The target is a YjgF-like protein from leotiomyceta.

Target sequence: MASQLINPSTVHPPRPTYSHIQTIQISPTSTLVTIAGQIGMEPETKTVPSTFAGQVQVALANLGRCLAAVGATPANIIKTTHFVVNLDPQDTSRAEAYLKFIGDHRPPSTLLGVAALADPNLLYEVEAMAIVHH

Starting nanobody, numbered sequentially along the chain: EVQLLESGGGEVQPGGSLRLSCAASGFTFSSYNMSWYRQAPGKQREWVSTIYPDGGIEYAESVKGRFTISRDNAKNTLYLQMSSLRAEDTAVYYCAKGKDSNGIIIEDDLSWGQGTLVTVKP

Folding the sequences together gives this model.
């Protein structure tokens, strides 16, 4: 199966241990896209916002940049997983940002509270899978 | 009080070289991530390079192979050696102090110098 690993210049560089995106052509007309967890790191400054809501906004923007790099949009998403440090069920900022990002589309989605992410300043991470039809 | 004083900017022809310096005071220099940022006219400030206390170094893709970051902990000085300069390198260059950890930097935690102008003539 044809496969590519892609690190778009529109997002921060990945750590040496992974790539942001893999594409695998699964049929003559369909390509599976997997996207590594996106964090709230601004591509231009390599910094994260101090707030949870700010990190969510930037992480979803980075997910959108990864989708765009392979000709996809949020409508192509087939699964998301959201990781939140110290998940507060009363905080609506993630849900509001996600609904704006995903539009009318409602793919399967998992939301998890986690003890930590890879750096203590990270509060939110989102990964996704998508299918691109061609 | 944290003070960061950039110097070494100026005008240069394409393909030329400059060495920027940043004199630091008011903190234990050797314990902190130190970075260079730049801002071209009408553009957002962008990251250029970081040097970590443990000696780790990272560069923006646009400057790899042309710029070299270094530090002299005895002199509390950060350096950026720039070579093979191009018109797109024209910007005000800023020295930045992060936190005393080797982790991801929160936007609000950076301390900035006043900047030094680098102009690469077209």

All structures and effects on binding described here are computed, not measured.

## Variant 1: position 107

Proline in place of Glu107, in the binder's CDR3, is disfavored by the calculation relative to the starting design. Glu107 makes a backbone hydrogen bond with target Val48, whereas the variant has no reliable pose. Proline lacks an amide hydrogen and restricts the backbone, which may disrupt this pairing.

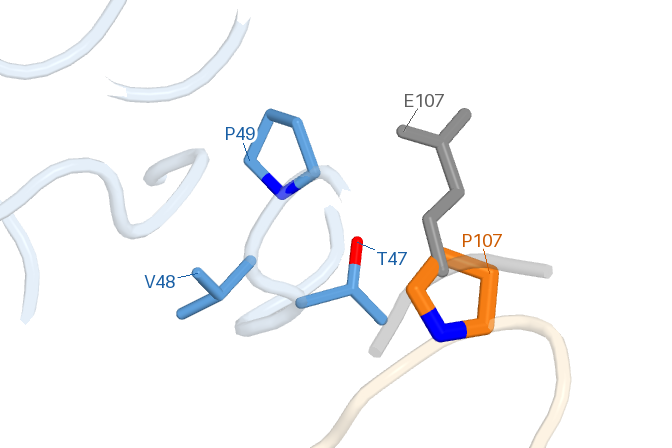
Proline (orange) in place of Glu107 (gray), with target Thr47, Val48 and Pro49 (blue). Each close-up shows one of several predicted models, with close polar atoms joined by dashes; some don't hold up in repeat predictions, and the text doesn't count them.

## Variant 2: position 104

The calculation strongly disfavors asparagine in place of Ile104. This CDR3 isoleucine rests against target Met41, Val48, Asp119 and Leu122, and its backbone hydrogen-bonds to Asp119 and Asn121. The variant cannot be placed with confidence, plausibly because a polar amide suits this largely hydrophobic patch poorly.

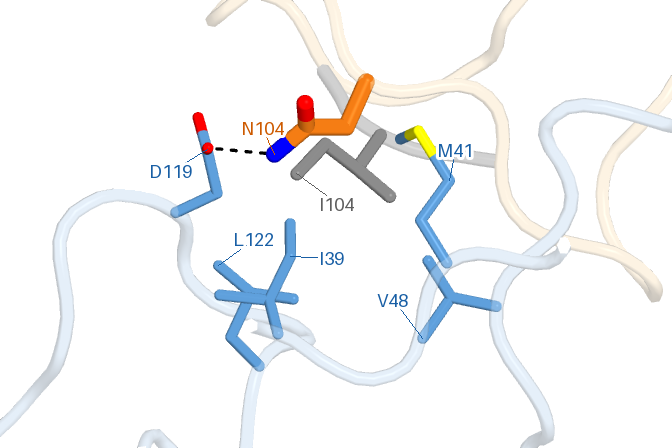
Asparagine in place of Ile104, with target Met41, Val48, Asp119 and Leu122.

## Variant 3: position 58

Tryptophan in place of Glu58, in CDR2, is strongly disfavored. The glutamate forms a salt bridge with target Lys46, which a neutral indole cannot reproduce. That loss may explain why the binding mode becomes uncertain.

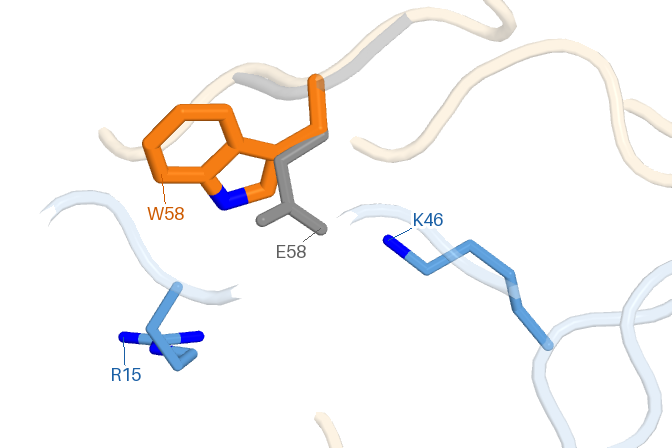
Tryptophan in place of Glu58, laid onto the earlier design's pose, with target Arg15 and Lys46.

## Variant 4: position 105

With arginine in place of Ile105, the design is disfavored. The CDR3 isoleucine lies against target Thr47 and pairs its backbone with that of Val48. No dependable pose emerges for arginine, whose flexible, charged side chain may support this pairing less well.

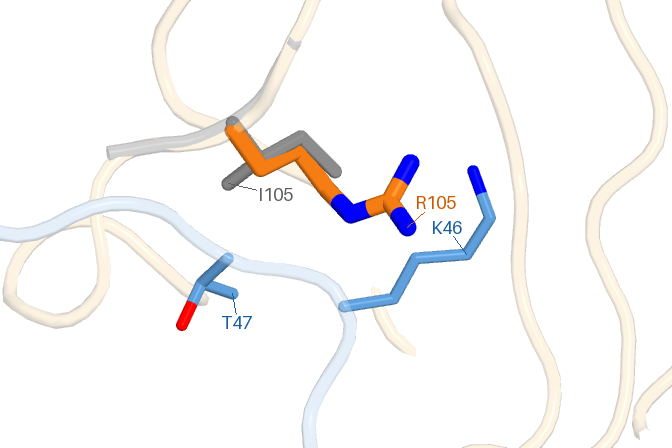
Arginine in place of Ile105, with target Lys46 and Thr47.

## Variant 5: position 107

Lysine in place of Glu107 is favored by the calculation, and this variant becomes the running best. The backbone bond to target Val48 persists, while the lysine lies against target Glu42 and forms a salt bridge with it. The gain probably comes from offering an acidic neighbor the opposite charge.

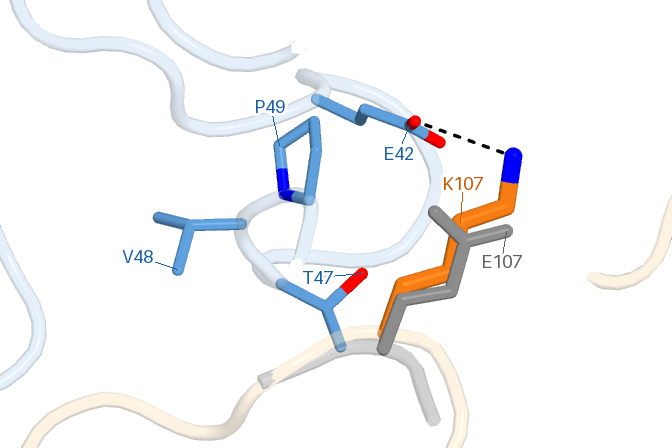
Lysine in place of Glu107, with target Glu42, Thr47, Val48 and Pro49.

## Variant 6: position 58

Alanine in place of Glu58 is strongly disfavored against the running best. Alanine cannot form the salt bridge to target Lys46, and the pose is unresolved. Since small and large neutral residues both fare badly, the missing carboxylate is a likelier cause than crowding.

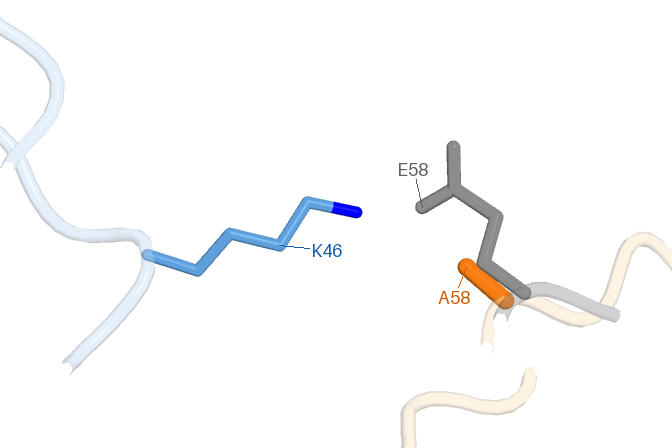
Alanine in place of Glu58, with target Lys46.

## Variant 7: positions 58, 104 and 106

Aspartate in place of Glu58, valine in place of Ile104 and glutamate in place of Ile106 are together strongly disfavored, with no reliable pose. Aspartate may fall short of target Lys46, and valine may underfill the hydrophobic patch. Glutamate adds charge where Ile106 meets target Ser50 and Asn121. These effects cannot be separated.

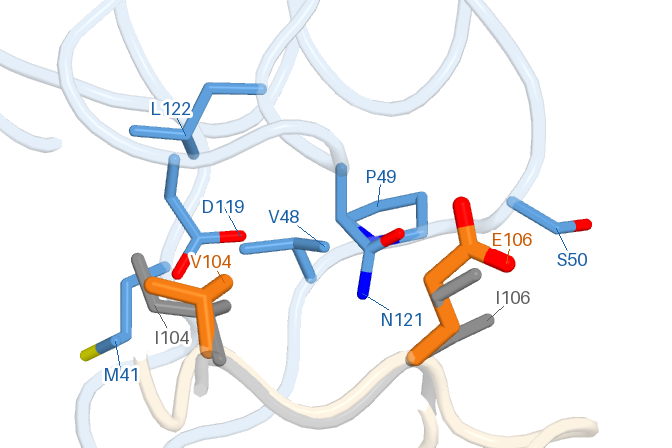
Valine in place of Ile104 and glutamate in place of Ile106, with target Met41, Val48, Ser50, Asn121 and Leu122.

## Variant 8: positions 58, 105 and 107

This variant has tryptophan in place of Glu58, valine in place of Ile105 and leucine in place of Lys107. The calculation strongly disfavors it and leaves its placement uncertain. Target Lys46 and Glu42 both lose their salt-bridge partners. The tryptophan is already costly alone, so little can be concluded about the other two mutations.

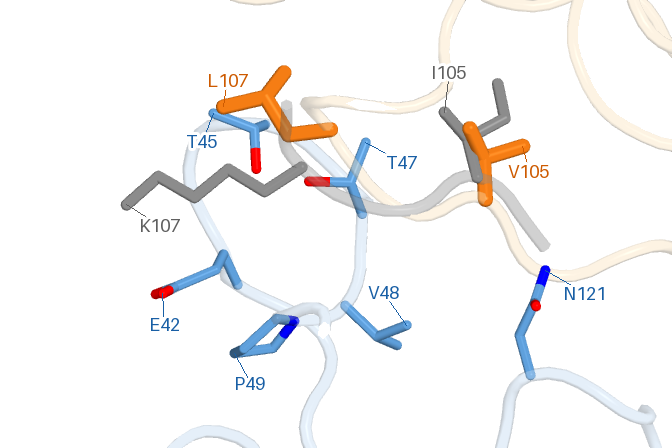
Valine in place of Ile105 and leucine in place of Lys107, with target Glu42, Thr47 and Val48.

## Variant 9: position 110

Tyrosine in place of Leu110, in CDR3, is strongly disfavored. Leucine only grazes target Thr47, yet the variant has no trustworthy pose. The contacts do not explain so large an effect.

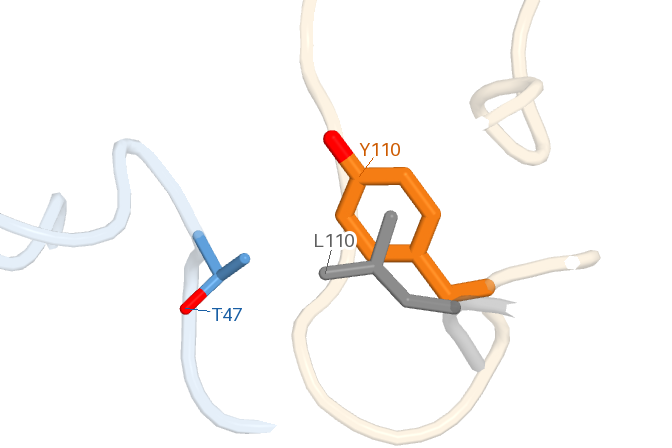
Tyrosine in place of Leu110, with target Thr47.

## Variant 10: positions 52, 106 and 108

Asparagine in place of Tyr52, valine in place of Ile106 and glutamate in place of Asp108 are favored as a set, and all three enter the running best. In CDR2, position 52 gives up a marginal contact with target Lys46. In CDR3, valine keeps the packing against target Ser50 and Asn121.

Asp108 hydrogen-bonds to target Ser50 in the starting design but has no steady contact by this stage. The longer glutamate lies against Ser50 and bonds to both its side chain and its backbone. That reach may account for the gain, although no mutation is tested alone.

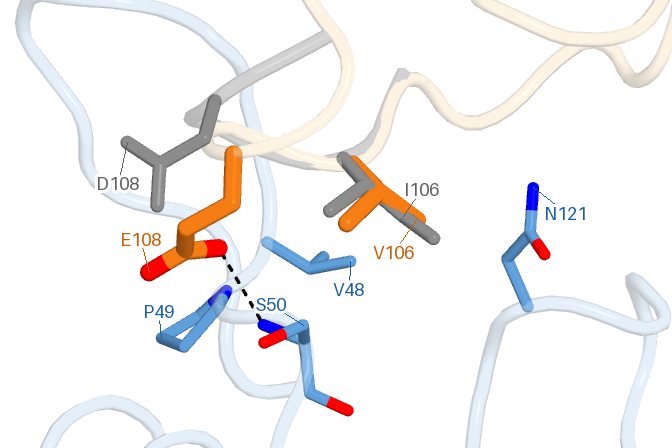
Valine in place of Ile106 and glutamate in place of Asp108, with target Val48, Pro49, Ser50 and Asn121.

## Variant 11: position 110

On the updated running best, tyrosine in place of Leu110 is again strongly disfavored. Leucine's contact with target Thr47 remains slight, and the variant's pose is uncertain. The larger ring might disturb the shape of CDR3, but the contacts do not establish this.

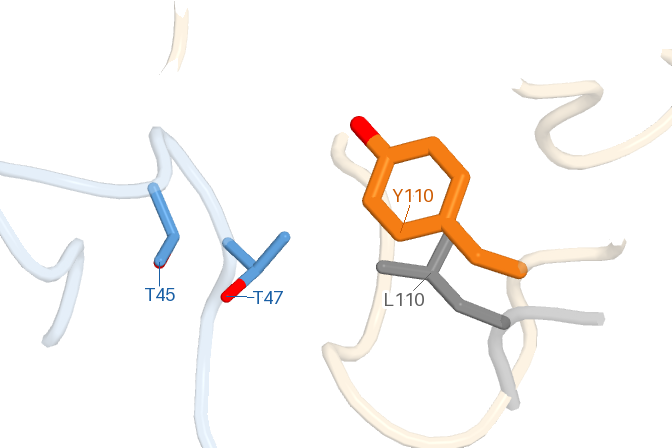
Tyrosine in place of Leu110, with target Thr45 and Thr47.

## Variant 12: position 102

Aspartate in place of Asn102 is neither favored nor disfavored, and the running best stands. The CDR3 asparagine rests on target Pro120, while aspartate makes no lasting contact. This packing therefore appears to contribute little.

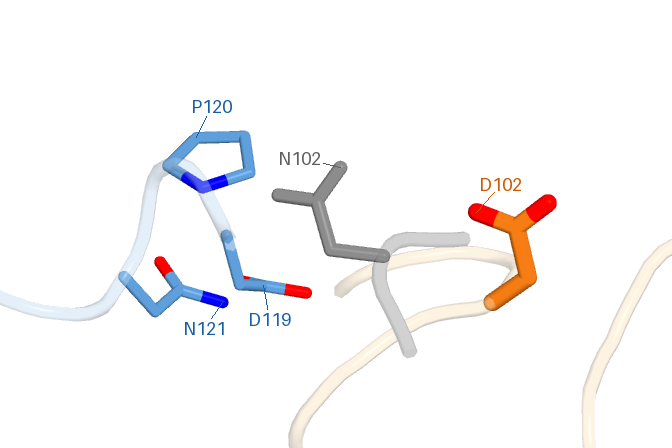
Aspartate in place of Asn102, with target Asp119, Pro120 and Asn121.

## Variant 13: positions 102, 107 and 108

With serine in place of Asn102, glutamate in place of Lys107 and aspartate in place of Glu108, the design is strongly disfavored. Serine trades packing on target Pro120 for hydrogen bonds to Asp119 and Asn121, and binder Ile104 loses its backbone bond to Asp119. Aspartate keeps the bond to the side chain of target Ser50 but not to its backbone. Glutamate still pairs with target Val48, but now faces Glu42 with a like charge. Variant 5 suggests that this charge reversal explains at least part of the loss.

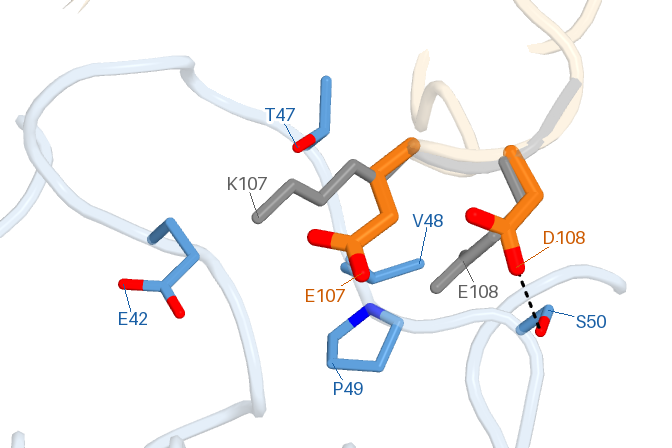
Glutamate in place of Lys107 and aspartate in place of Glu108, with target Glu42, Val48 and Ser50.

## Variant 14: position 103

Proline in place of Gly103 is favored by the calculation and joins the running best. Glycine's backbone hydrogen-bonds to target Asp119, which proline merely brushes, so these contacts do not explain the gain. Proline may stiffen CDR3 in a shape suited to the target.

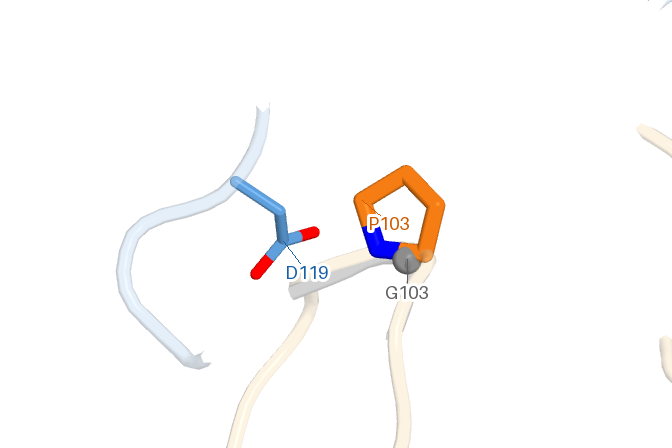
Proline in place of Gly103, with target Asp119.

## Variant 15: position 102

Serine in place of Asn102 leaves the prediction about the same and is not kept. Packing against target Asp119 and Pro120 gives way to hydrogen bonds with Asp119 and Asn121, and binder Glu108 regains a bond to target Ser50. Meanwhile, binder Asp100 loses its bond to Asn121, and binder Ile104 its backbone bond to Asp119. The gains and losses seem to cancel.

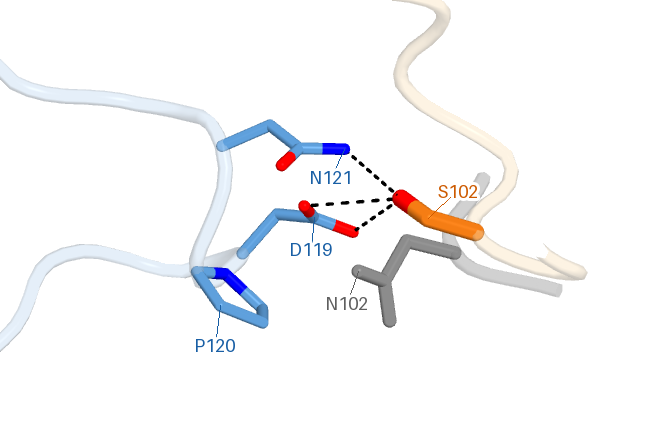
Serine in place of Asn102, with target Asp119, Pro120 and Asn121.

## Variant 16: position 57

For threonine in place of Ile57, the calculation shows no clear preference, and isoleucine stays. Neither residue makes a steady target contact from this CDR2 position, consistent with the neutral outcome.

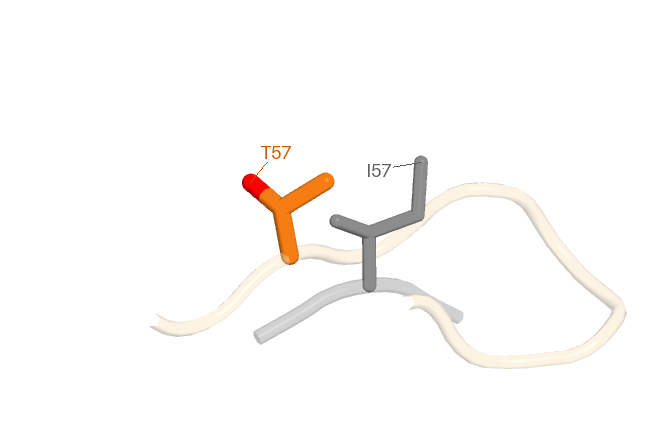
Threonine in place of Ile57, with no target residue close enough to be drawn.

## Variant 17: positions 102, 107 and 108

Phenylalanine in place of Asn102, proline in place of Lys107 and aspartate in place of Glu108 are strongly disfavored in combination, and no convincing pose results. Proline removes the charge that pairs with target Glu42 and may disturb the backbone bond to Val48, as in variant 1. The bulky ring near target Pro120 and the shorter acid near Ser50 could also contribute.

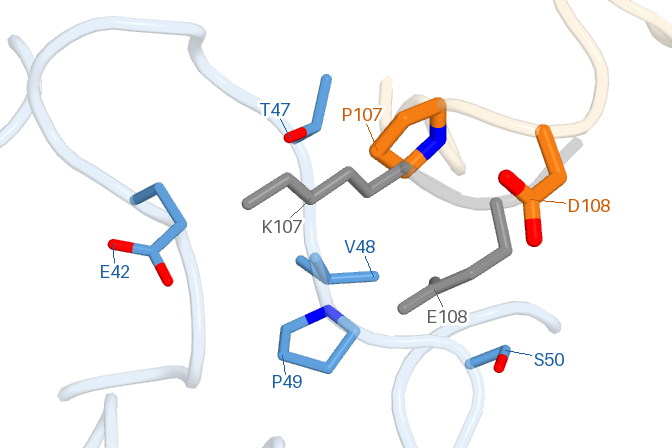
Proline in place of Lys107 and aspartate in place of Glu108, with target Glu42, Val48 and Ser50.

## Final design

The overall best is variant 14, which the calculation strongly favors over the starting design. Its new residues are Asn52, Pro103, Val106, Lys107 and Glu108, and its interface is predicted with confidence.

Final sequence: EVQLLESGGGEVQPGGSLRLSCAASGFTFSSYNMSWYRQAPGKQREWVSTINPDGGIEYAESVKGRFTISRDNAKNTLYLQMSSLRAEDTAVYYCAKGKDSNPIIVKEDLSWGQGTLVTVKP

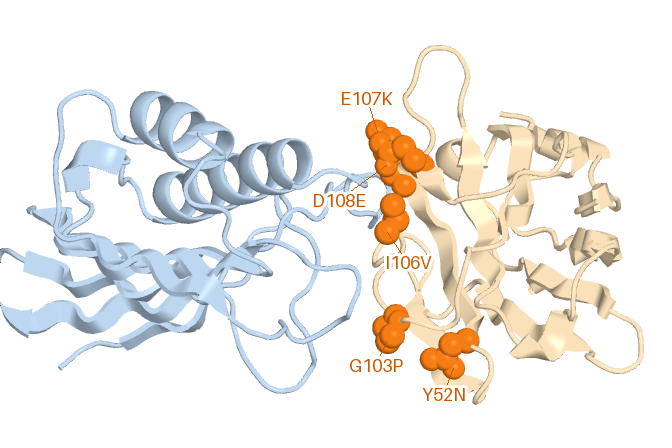
The final complex, with the target in pale blue, the binder in pale orange and the side chains that differ from the start as orange spheres.

## What the predictions favor

The predictions favor a binder that grips the target loops around Glu42 to Ser50 and Asp119 to Leu122. Binder positions 105 and 107 pair their backbones with target Val48, while a hydrophobic isoleucine at 104 sits against Val48 and Leu122. Framework Tyr37 and Trp47 contact the target stretch from Glu44 to Lys46, though neither is varied.

Complementary charges are preferred: glutamate at 58 for target Lys46, and lysine at 107 for target Glu42. Proline is favored at 103. Glutamate at 108 reaches target Ser50, but its benefit is seen only alongside Asn52 and Val106. Position 102 tolerates aspartate or serine, and 57 tolerates threonine.

The predictions argue against removing the acid at 58, a polar amide at 104, arginine at 105, proline or glutamate at 107, and tyrosine at 110.